Client: The target is a bacterial BolA family transcriptional regulator: MDGKYIKDKLENIIPKTTAKVTGDGTHFEATIVSVAFEGKSTLERHKMVYSALQEEMVEDIHALSLKTFSPEEFNKE

The starting design is a 90-residue minibinder: SWKKVALRELKKLEKKAEKRPDGPPEEQLFQFAMELIKDIIRQPKESKQPEKELEKDVESIMKFIVSVASGLPRNQIRKFIEMAKKMLAQ

The two are predicted to dock like this:
Amino acid sequence: MDGKYIKDKLENIIPKTTAKVTGDGTHFEATIVSVAFEGKSTLERHKMVYSALQEEMVEDIHALSLKTFSPEEFNKE
Amino acid sequence: SWKKVALRELKKLEKKAEKRPDGPPEEQLFQFAMELIKDIIRQPKESKQPEKELEKDVESIMKFIVSVASGLPRNQIRKFIEMAKKMLAQ
Repeated sequence: MDGKYIKDKLENIIPKTTAKVTGDGTHFEATIVSVAFEGKSTLERHKMVYSALQEEMVEDIHALSLKTFSPEEFNKE
Repeated sequence: SWKKVALRELKKLEKKAEKRPDGPPEEQLFQFAMELIKDIIRQPKESKQPEKELEKDVESIMKFIVSVASGLPRNQIRKFIEMAKKMLAQ
């Protein structure tokens, strides 16, 4: 599995989302910026991501490190 | 407390485990469930949310974790619960 597949899936499932995904085929880091994260806690955001990738987490992804931002949060970084 | 909420959902999973057969390990599904519970334990320690809102979030993601872990063989569900309880006690 490559990071482009994960990026495309996140961007298609979670509206108005930009994802950057790096990894070695089984261990990935994802930085995700989404309007859908506005007003949501980190736990809620992570649940959205894991739900979107549930099949991949079971079959292909062995580890996934997440950094989640709203657009406003990301611009202040 | 959010830990009490997490423990309550683990008790529900324990009841579901009684209905699951034993079987060969589902190692990738077990690792996914473990990644989820590790994430839950880390995030509340950094949270600035009111306790009631944190408890609501923990309940929501724990129900998801229970759904994931319910697909495991009985012996792995019991192992998951044991490890999760140990992590929650830290």

How does it sit on the target?

Consultant: All structures and outcomes here come from computational prediction, not from laboratory measurement. The binder's second and third helices lie against a mostly helical surface. From helix 2, Phe32 meets target Gln54, Met57 and Val58, Leu36 rests on target Tyr50, and Asp39 hydrogen-bonds to target His46 and Tyr50. From helix 3, Ser60 hydrogen-bonds to target Lys47, while Phe64 covers target Tyr50, Ser51 and Gln54. This design serves as the parent sequence until a variant outperforms it.

Client: What happens in the first trial, binder glutamine 28 to isoleucine?

Consultant: Predicted affinity falls sharply. Gln28, in helix 2, hydrogen-bonds to target His62, whereas the variant cannot be placed reliably on the target. A branched, nonpolar side chain may fit poorly here; the lost bond need not be the cause.

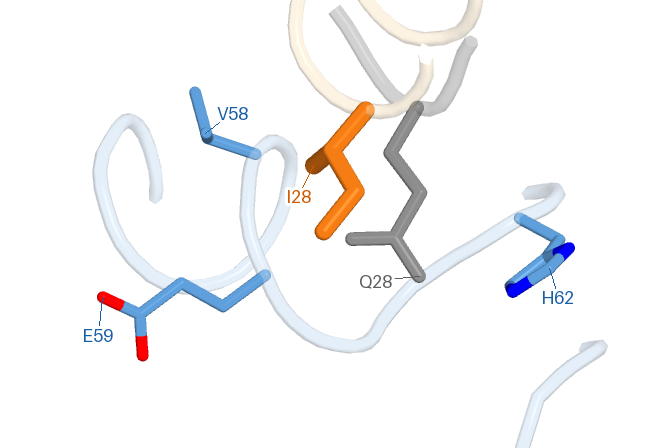
Glutamine 28 to isoleucine near target Val58, Glu59 and His62, with the old side chain gray, the new one orange and target residues blue. Throughout, dashed lines are the polar contacts of just the one model drawn; a bond that most other predictions lack is treated as absent in the text.

Client: And glutamate 18 to aspartate?

Consultant: Predicted affinity is essentially unchanged, so the parent sequence stays. This helix 1 position makes no lasting target contact with either acidic side chain.

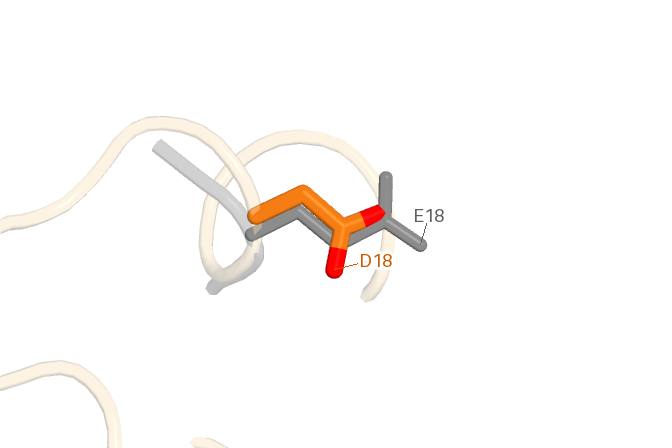
Glutamate 18 to aspartate, with no target residue nearby.

Client: What about leucine 36 to phenylalanine?

Consultant: The substitution is computed to be strongly unfavorable. Leu36, in helix 2, lies against target Tyr50, and with phenylalanine no dependable complex emerges. The space may suit a leucine but not a larger, rigid ring.

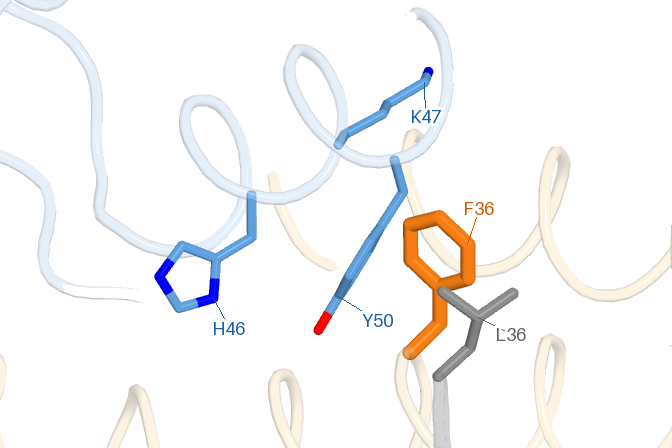
Leucine 36 to phenylalanine beside target His46, Lys47 and Tyr50.

Client: How does aspartate 57 to histidine fare?

Consultant: It underperforms badly in silico. From helix 3, Asp57 hydrogen-bonds to target Ser41 and sits against Leu43 and Glu44, despite sharing the glutamate's charge. The variant's placement is uncertain, perhaps because a ring cannot reproduce that compact polar contact.

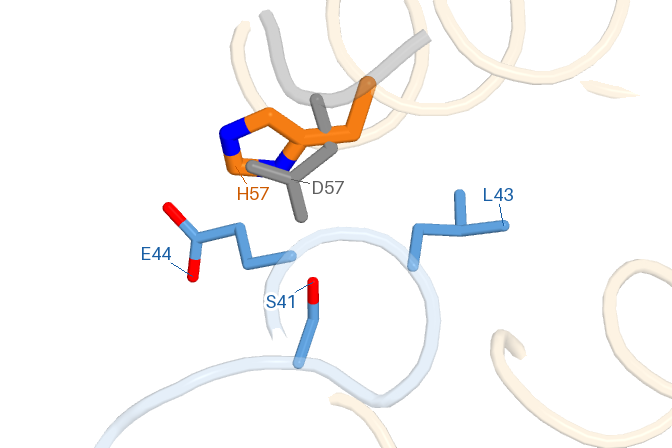
Aspartate 57 to histidine beside target Ser41, Leu43 and Glu44.

Client: And valine 68 to tyrosine?

Consultant: Predicted affinity decreases steeply. Val68, in helix 3, only grazes target Gln54, and the tyrosine variant has no well-defined binding mode. A light contact, it seems, does not guarantee room for something bigger.

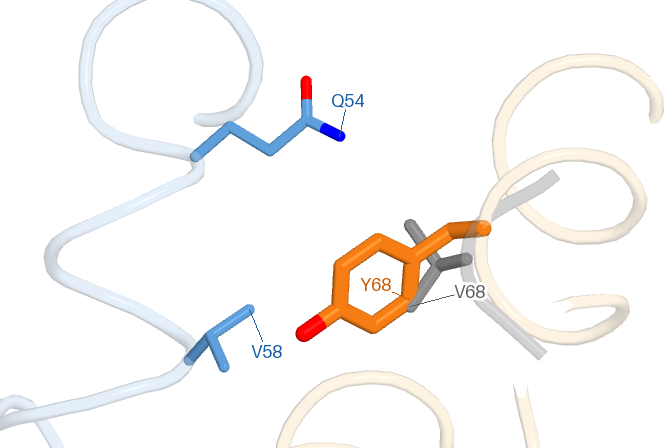
Valine 68 to tyrosine near target Gln54 and Val58.

Client: What does aspartate 39 to serine do?

Consultant: Predicted affinity falls. Asp39 hydrogen-bonds to target His46 and Tyr50 and nestles against both rings, while serine merely brushes His46. The shorter, neutral side chain probably cannot bridge the two as a carboxylate does.

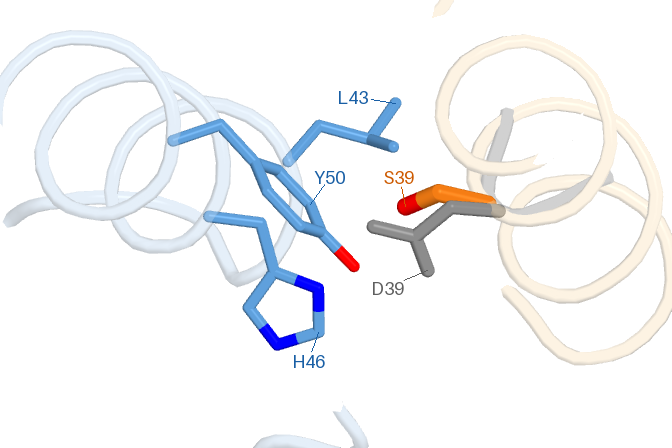
Aspartate 39 to serine beside target Leu43, His46 and Tyr50.

Client: How about proline 44 to tryptophan?

Consultant: It is computed to be highly unfavorable. Pro44, in helix 2, has just a glancing contact with target Leu43, and the variant lacks a trustworthy docked position. Tryptophan's bulk or a change in backbone shape could be responsible.

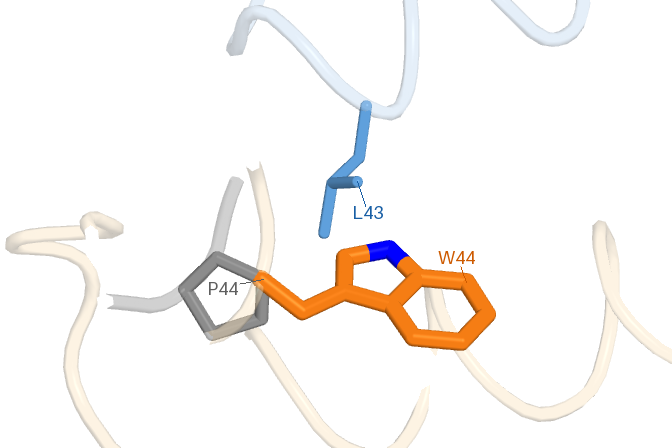
Proline 44 to tryptophan near target Leu43.

Client: And alanine 33 to isoleucine?

Consultant: This variant underperforms in silico. Neither residue consistently reaches the target, so the contacts do not explain it. Isoleucine might disturb helix 2, since it favors helices less than alanine does.

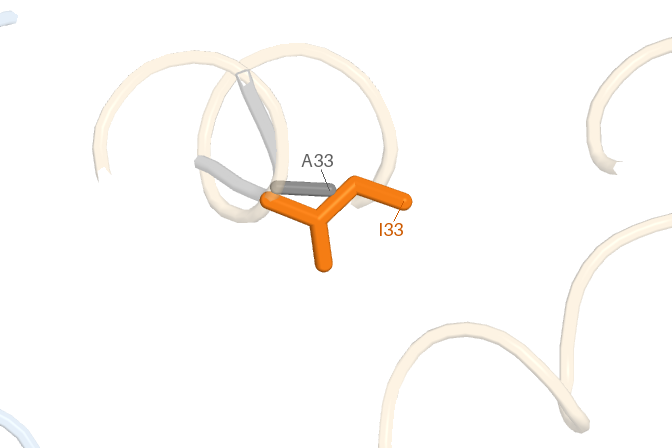
Alanine 33 to isoleucine, with no target residue in range.

Client: What comes of aspartate 57 to arginine?

Consultant: Predicted affinity falls a long way, and the starting design remains the parent sequence. A positive charge near target Glu44 looks attractive on paper, yet no reliable complex is predicted. Losing aspartate's bond to target Ser41 while adding bulk may be more than this design tolerates.

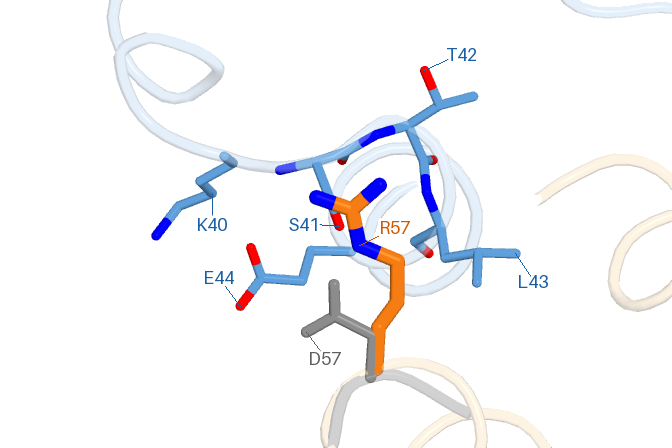
Aspartate 57 to arginine, laid onto the earlier design's pose, near target Lys40, Ser41, Thr42, Leu43 and Glu44.

Client: What about glutamate 35 to isoleucine?

Consultant: Predicted affinity rises, and this variant becomes the parent sequence. Glu35, in helix 2, only skims target His62, whereas isoleucine settles against target Met57. A hydrocarbon side chain plausibly suits that nonpolar methionine better than a charged one does.

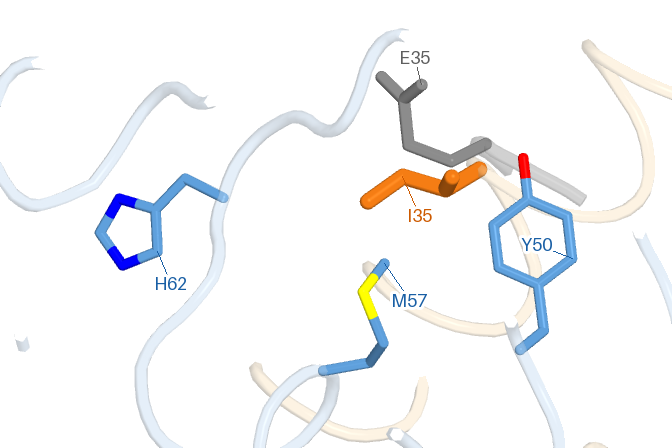
Glutamate 35 to isoleucine beside target Tyr50, Met57 and His62.

Client: And phenylalanine 64 to threonine together with valine 68 to leucine?

Consultant: The pair underperforms heavily in silico and is dropped. In the parent sequence, Phe64 lies over target Tyr50 and Ser51, and Val68 just reaches target Gln54; the variant's position is unresolved. Losing the aromatic surface is a plausible cause, but this trial cannot separate the substitutions.

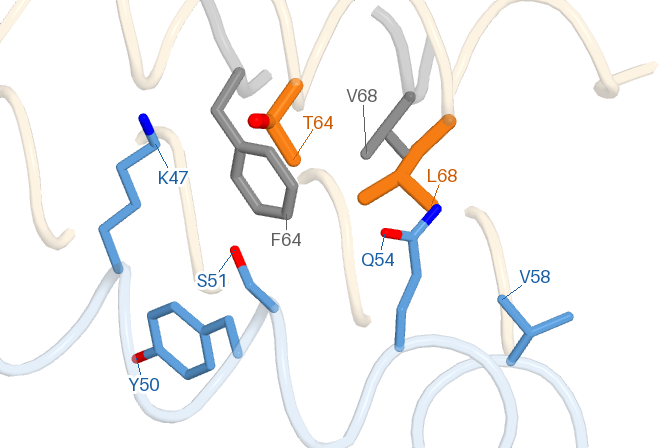
Phenylalanine 64 to threonine and valine 68 to leucine near target Lys47, Tyr50, Ser51, Gln54 and Val58.

Client: How does isoleucine 61 to phenylalanine fare?

Consultant: It is computed to be favorable and is carried forward. Ile61, in helix 3, contacts target Lys47. Phenylalanine keeps that contact and also reaches target Leu43, His46 and Tyr50, suggesting that its ring fills space the isoleucine leaves empty.

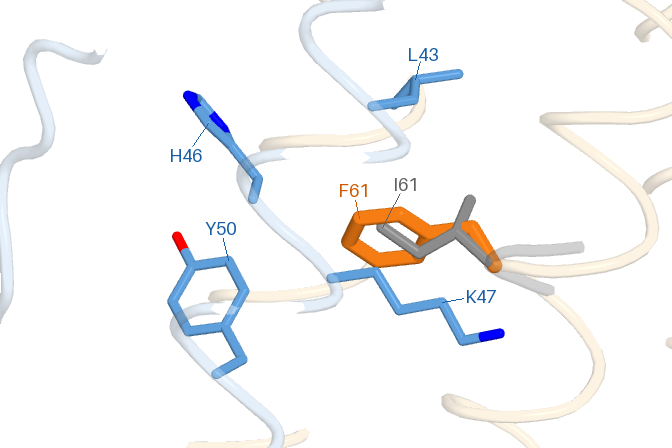
Isoleucine 61 to phenylalanine among target Leu43, His46, Lys47 and Tyr50.

Client: What happens with glutamine 28 to glycine?

Consultant: Predicted affinity increases, and glycine joins the parent sequence. Gln28 by now leans on target Val58, while glycine only brushes Met57 and Val58. However, binder Gln31 gains a hydrogen bond to the backbone of target Ile61. Removing a side chain may let this part of helix 2 seat more closely.

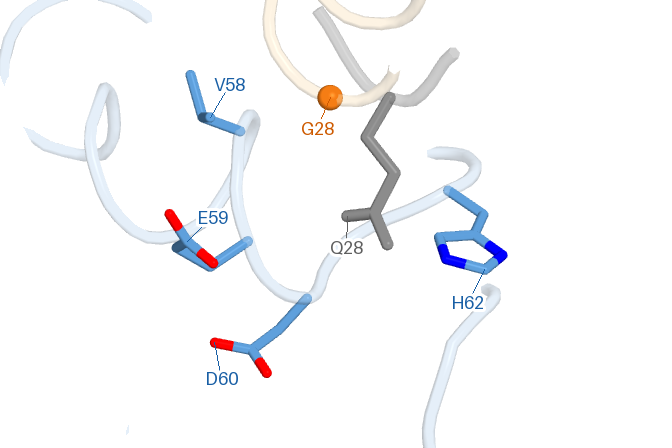
Glutamine 28 to glycine near target Val58, Glu59, Asp60 and His62.

Client: And glutamine 31 to arginine with isoleucine 40 to glycine?

Consultant: Together they outperform the parent sequence in silico, and both are kept. Arg31 preserves the contact with target His62, but bonds to the target backbone at Val58 instead of Ile61. Further along helix 2, Gly40 retains little of isoleucine's contact with target Leu43. Arginine is a good donor to backbone carbonyls, though neither substitution can be credited alone.

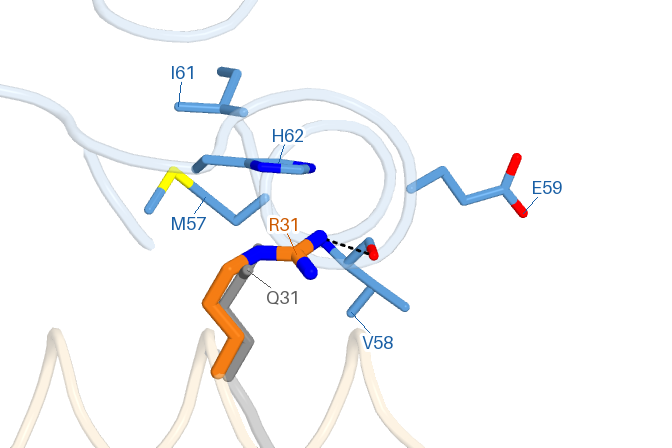
Glutamine 31 to arginine beside target Met57, Val58, Glu59, Ile61 and His62.

Client: What does glutamate 9 to tyrosine do?

Consultant: Predicted affinity holds about level, and the substitution is not adopted. Neither residue engages the target from helix 1. Binder Phe61 loses its contact with target His46, without evident cost.

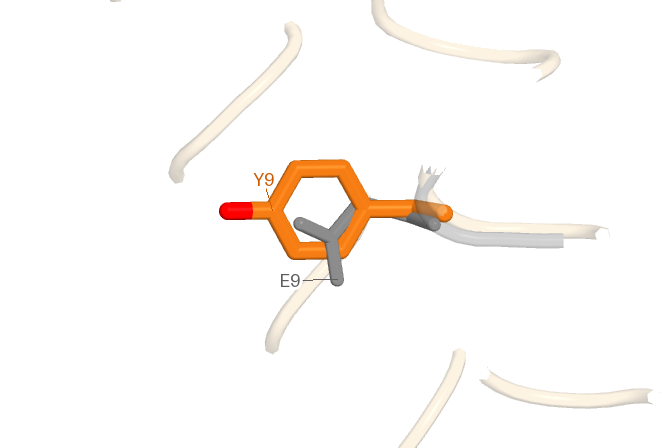
Glutamate 9 to tyrosine, with no target residue close by.

Client: How about arginine 31 to proline?

Consultant: Predicted affinity decreases, so arginine stays. Proline gives up both the bond to the backbone of target Val58 and the contact with His62. It cannot donate a hydrogen bond and may also distort helix 2.

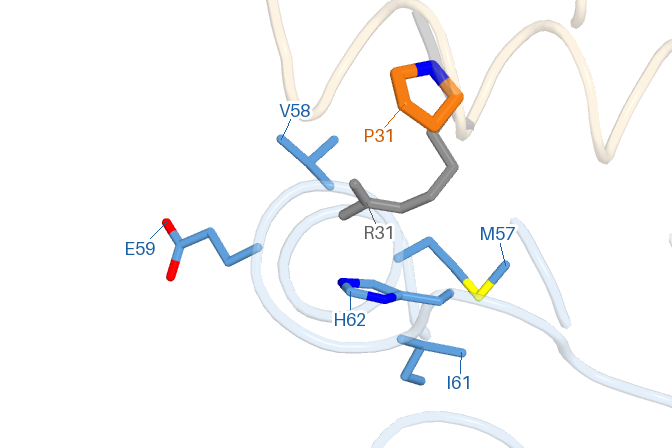
Arginine 31 to proline near target Met57, Val58, Glu59, Ile61 and His62.

Client: And glutamine 49 to serine?

Consultant: It is computed to be roughly neutral, leaving the parent sequence as it is. Gln49, in a binder loop, makes faint contact with target Ser41, and serine makes none that persists. That contact apparently contributes little.

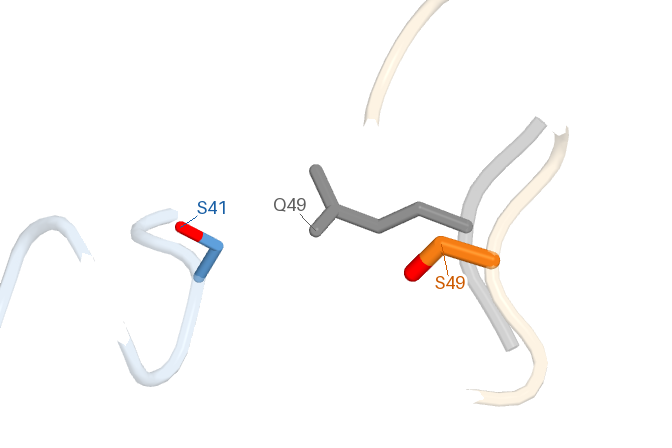
Glutamine 49 to serine near target Ser41.

Client: What about aspartate 57 to lysine?

Consultant: Predicted affinity hardly moves, and aspartate is retained. Lysine lies along target Ser41, Leu43 and Glu44 without the hydrogen bond to Ser41, a loss that relief of the repulsion with Glu44 may offset. The histidine and arginine trials use an earlier parent sequence, so the contrast could reflect either the side chain or the surrounding interface.

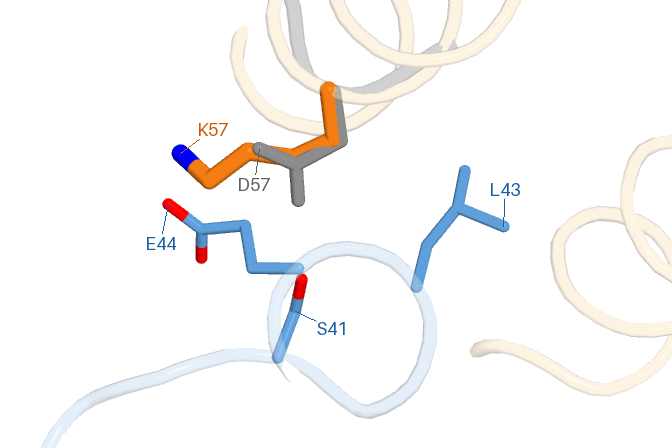
Aspartate 57 to lysine beside target Ser41, Leu43 and Glu44.

Client: How does proline 21 to glycine fare?

Consultant: It performs about the same in silico and is not carried forward. Neither residue in this binder loop holds a contact with the target, and the added flexibility seems to matter little.

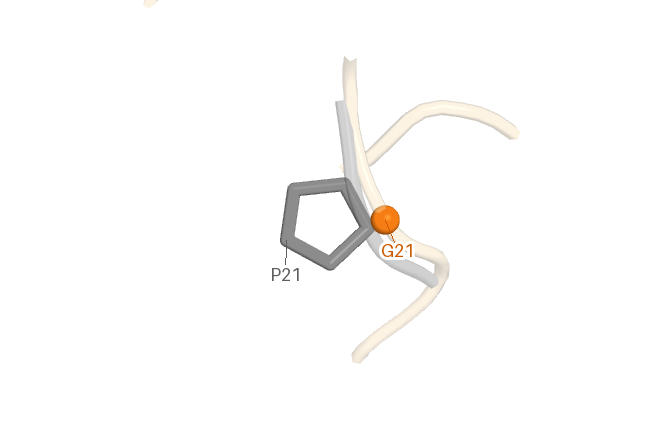
Proline 21 to glycine, with no target residue within reach.

Client: Which design ranks best overall?

Consultant: The one combining glutamine 28 to glycine, glutamine 31 to arginine, glutamate 35 to isoleucine, isoleucine 40 to glycine and isoleucine 61 to phenylalanine. It far outperforms the starting design in silico, and its interface is predicted with confidence.

Its sequence is: SWKKVALRELKKLEKKAEKRPDGPPEEGLFRFAMILIKDGIRQPKESKQPEKELEKDVESFMKFIVSVASGLPRNQIRKFIEMAKKMLAQ

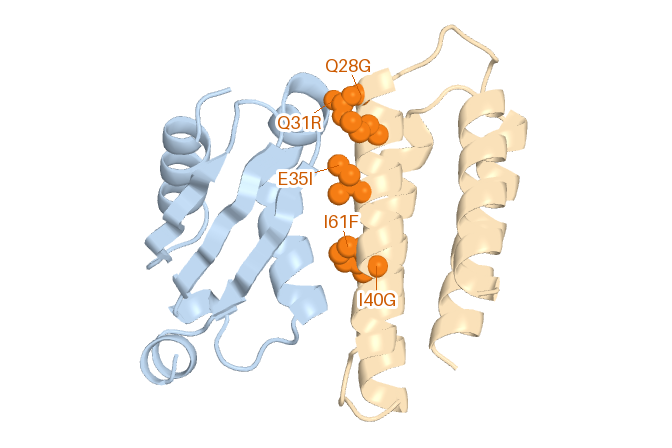
The whole final complex, with the target pale blue, the binder pale orange and side chains that differ from the start as orange spheres.

Client: So what does this target want from a binder?

Consultant: The predictions favor a nonpolar cluster around target Tyr50, formed by binder Phe32, Ile35, Leu36, Phe61 and Phe64 and extending to target Leu43 and Met57. Size matters locally: an aromatic ring is favored at binder position 61, but leucine at 36. They also favor a carboxylate at 39 for target His46 and Tyr50, a hydrogen-bond donor at 31 for the target backbone, and glycine at 28. Binder Ser60 keeps its bond to target Lys47, and binder Gln43 stays against target Thr42 and Leu43, though neither is varied, nor is Phe32. At binder position 57, aspartate serves, and lysine is tolerated in the best design.

In the binder, the predictions argue against isoleucine at 28 or 33, proline at 31, serine at 39, large rings at 44 or 68, and threonine at 64 paired with leucine at 68. Histidine and arginine at 57 are also disfavored, at least in the starting design. The substitutions tried in helix 1 and the loops make little computed difference.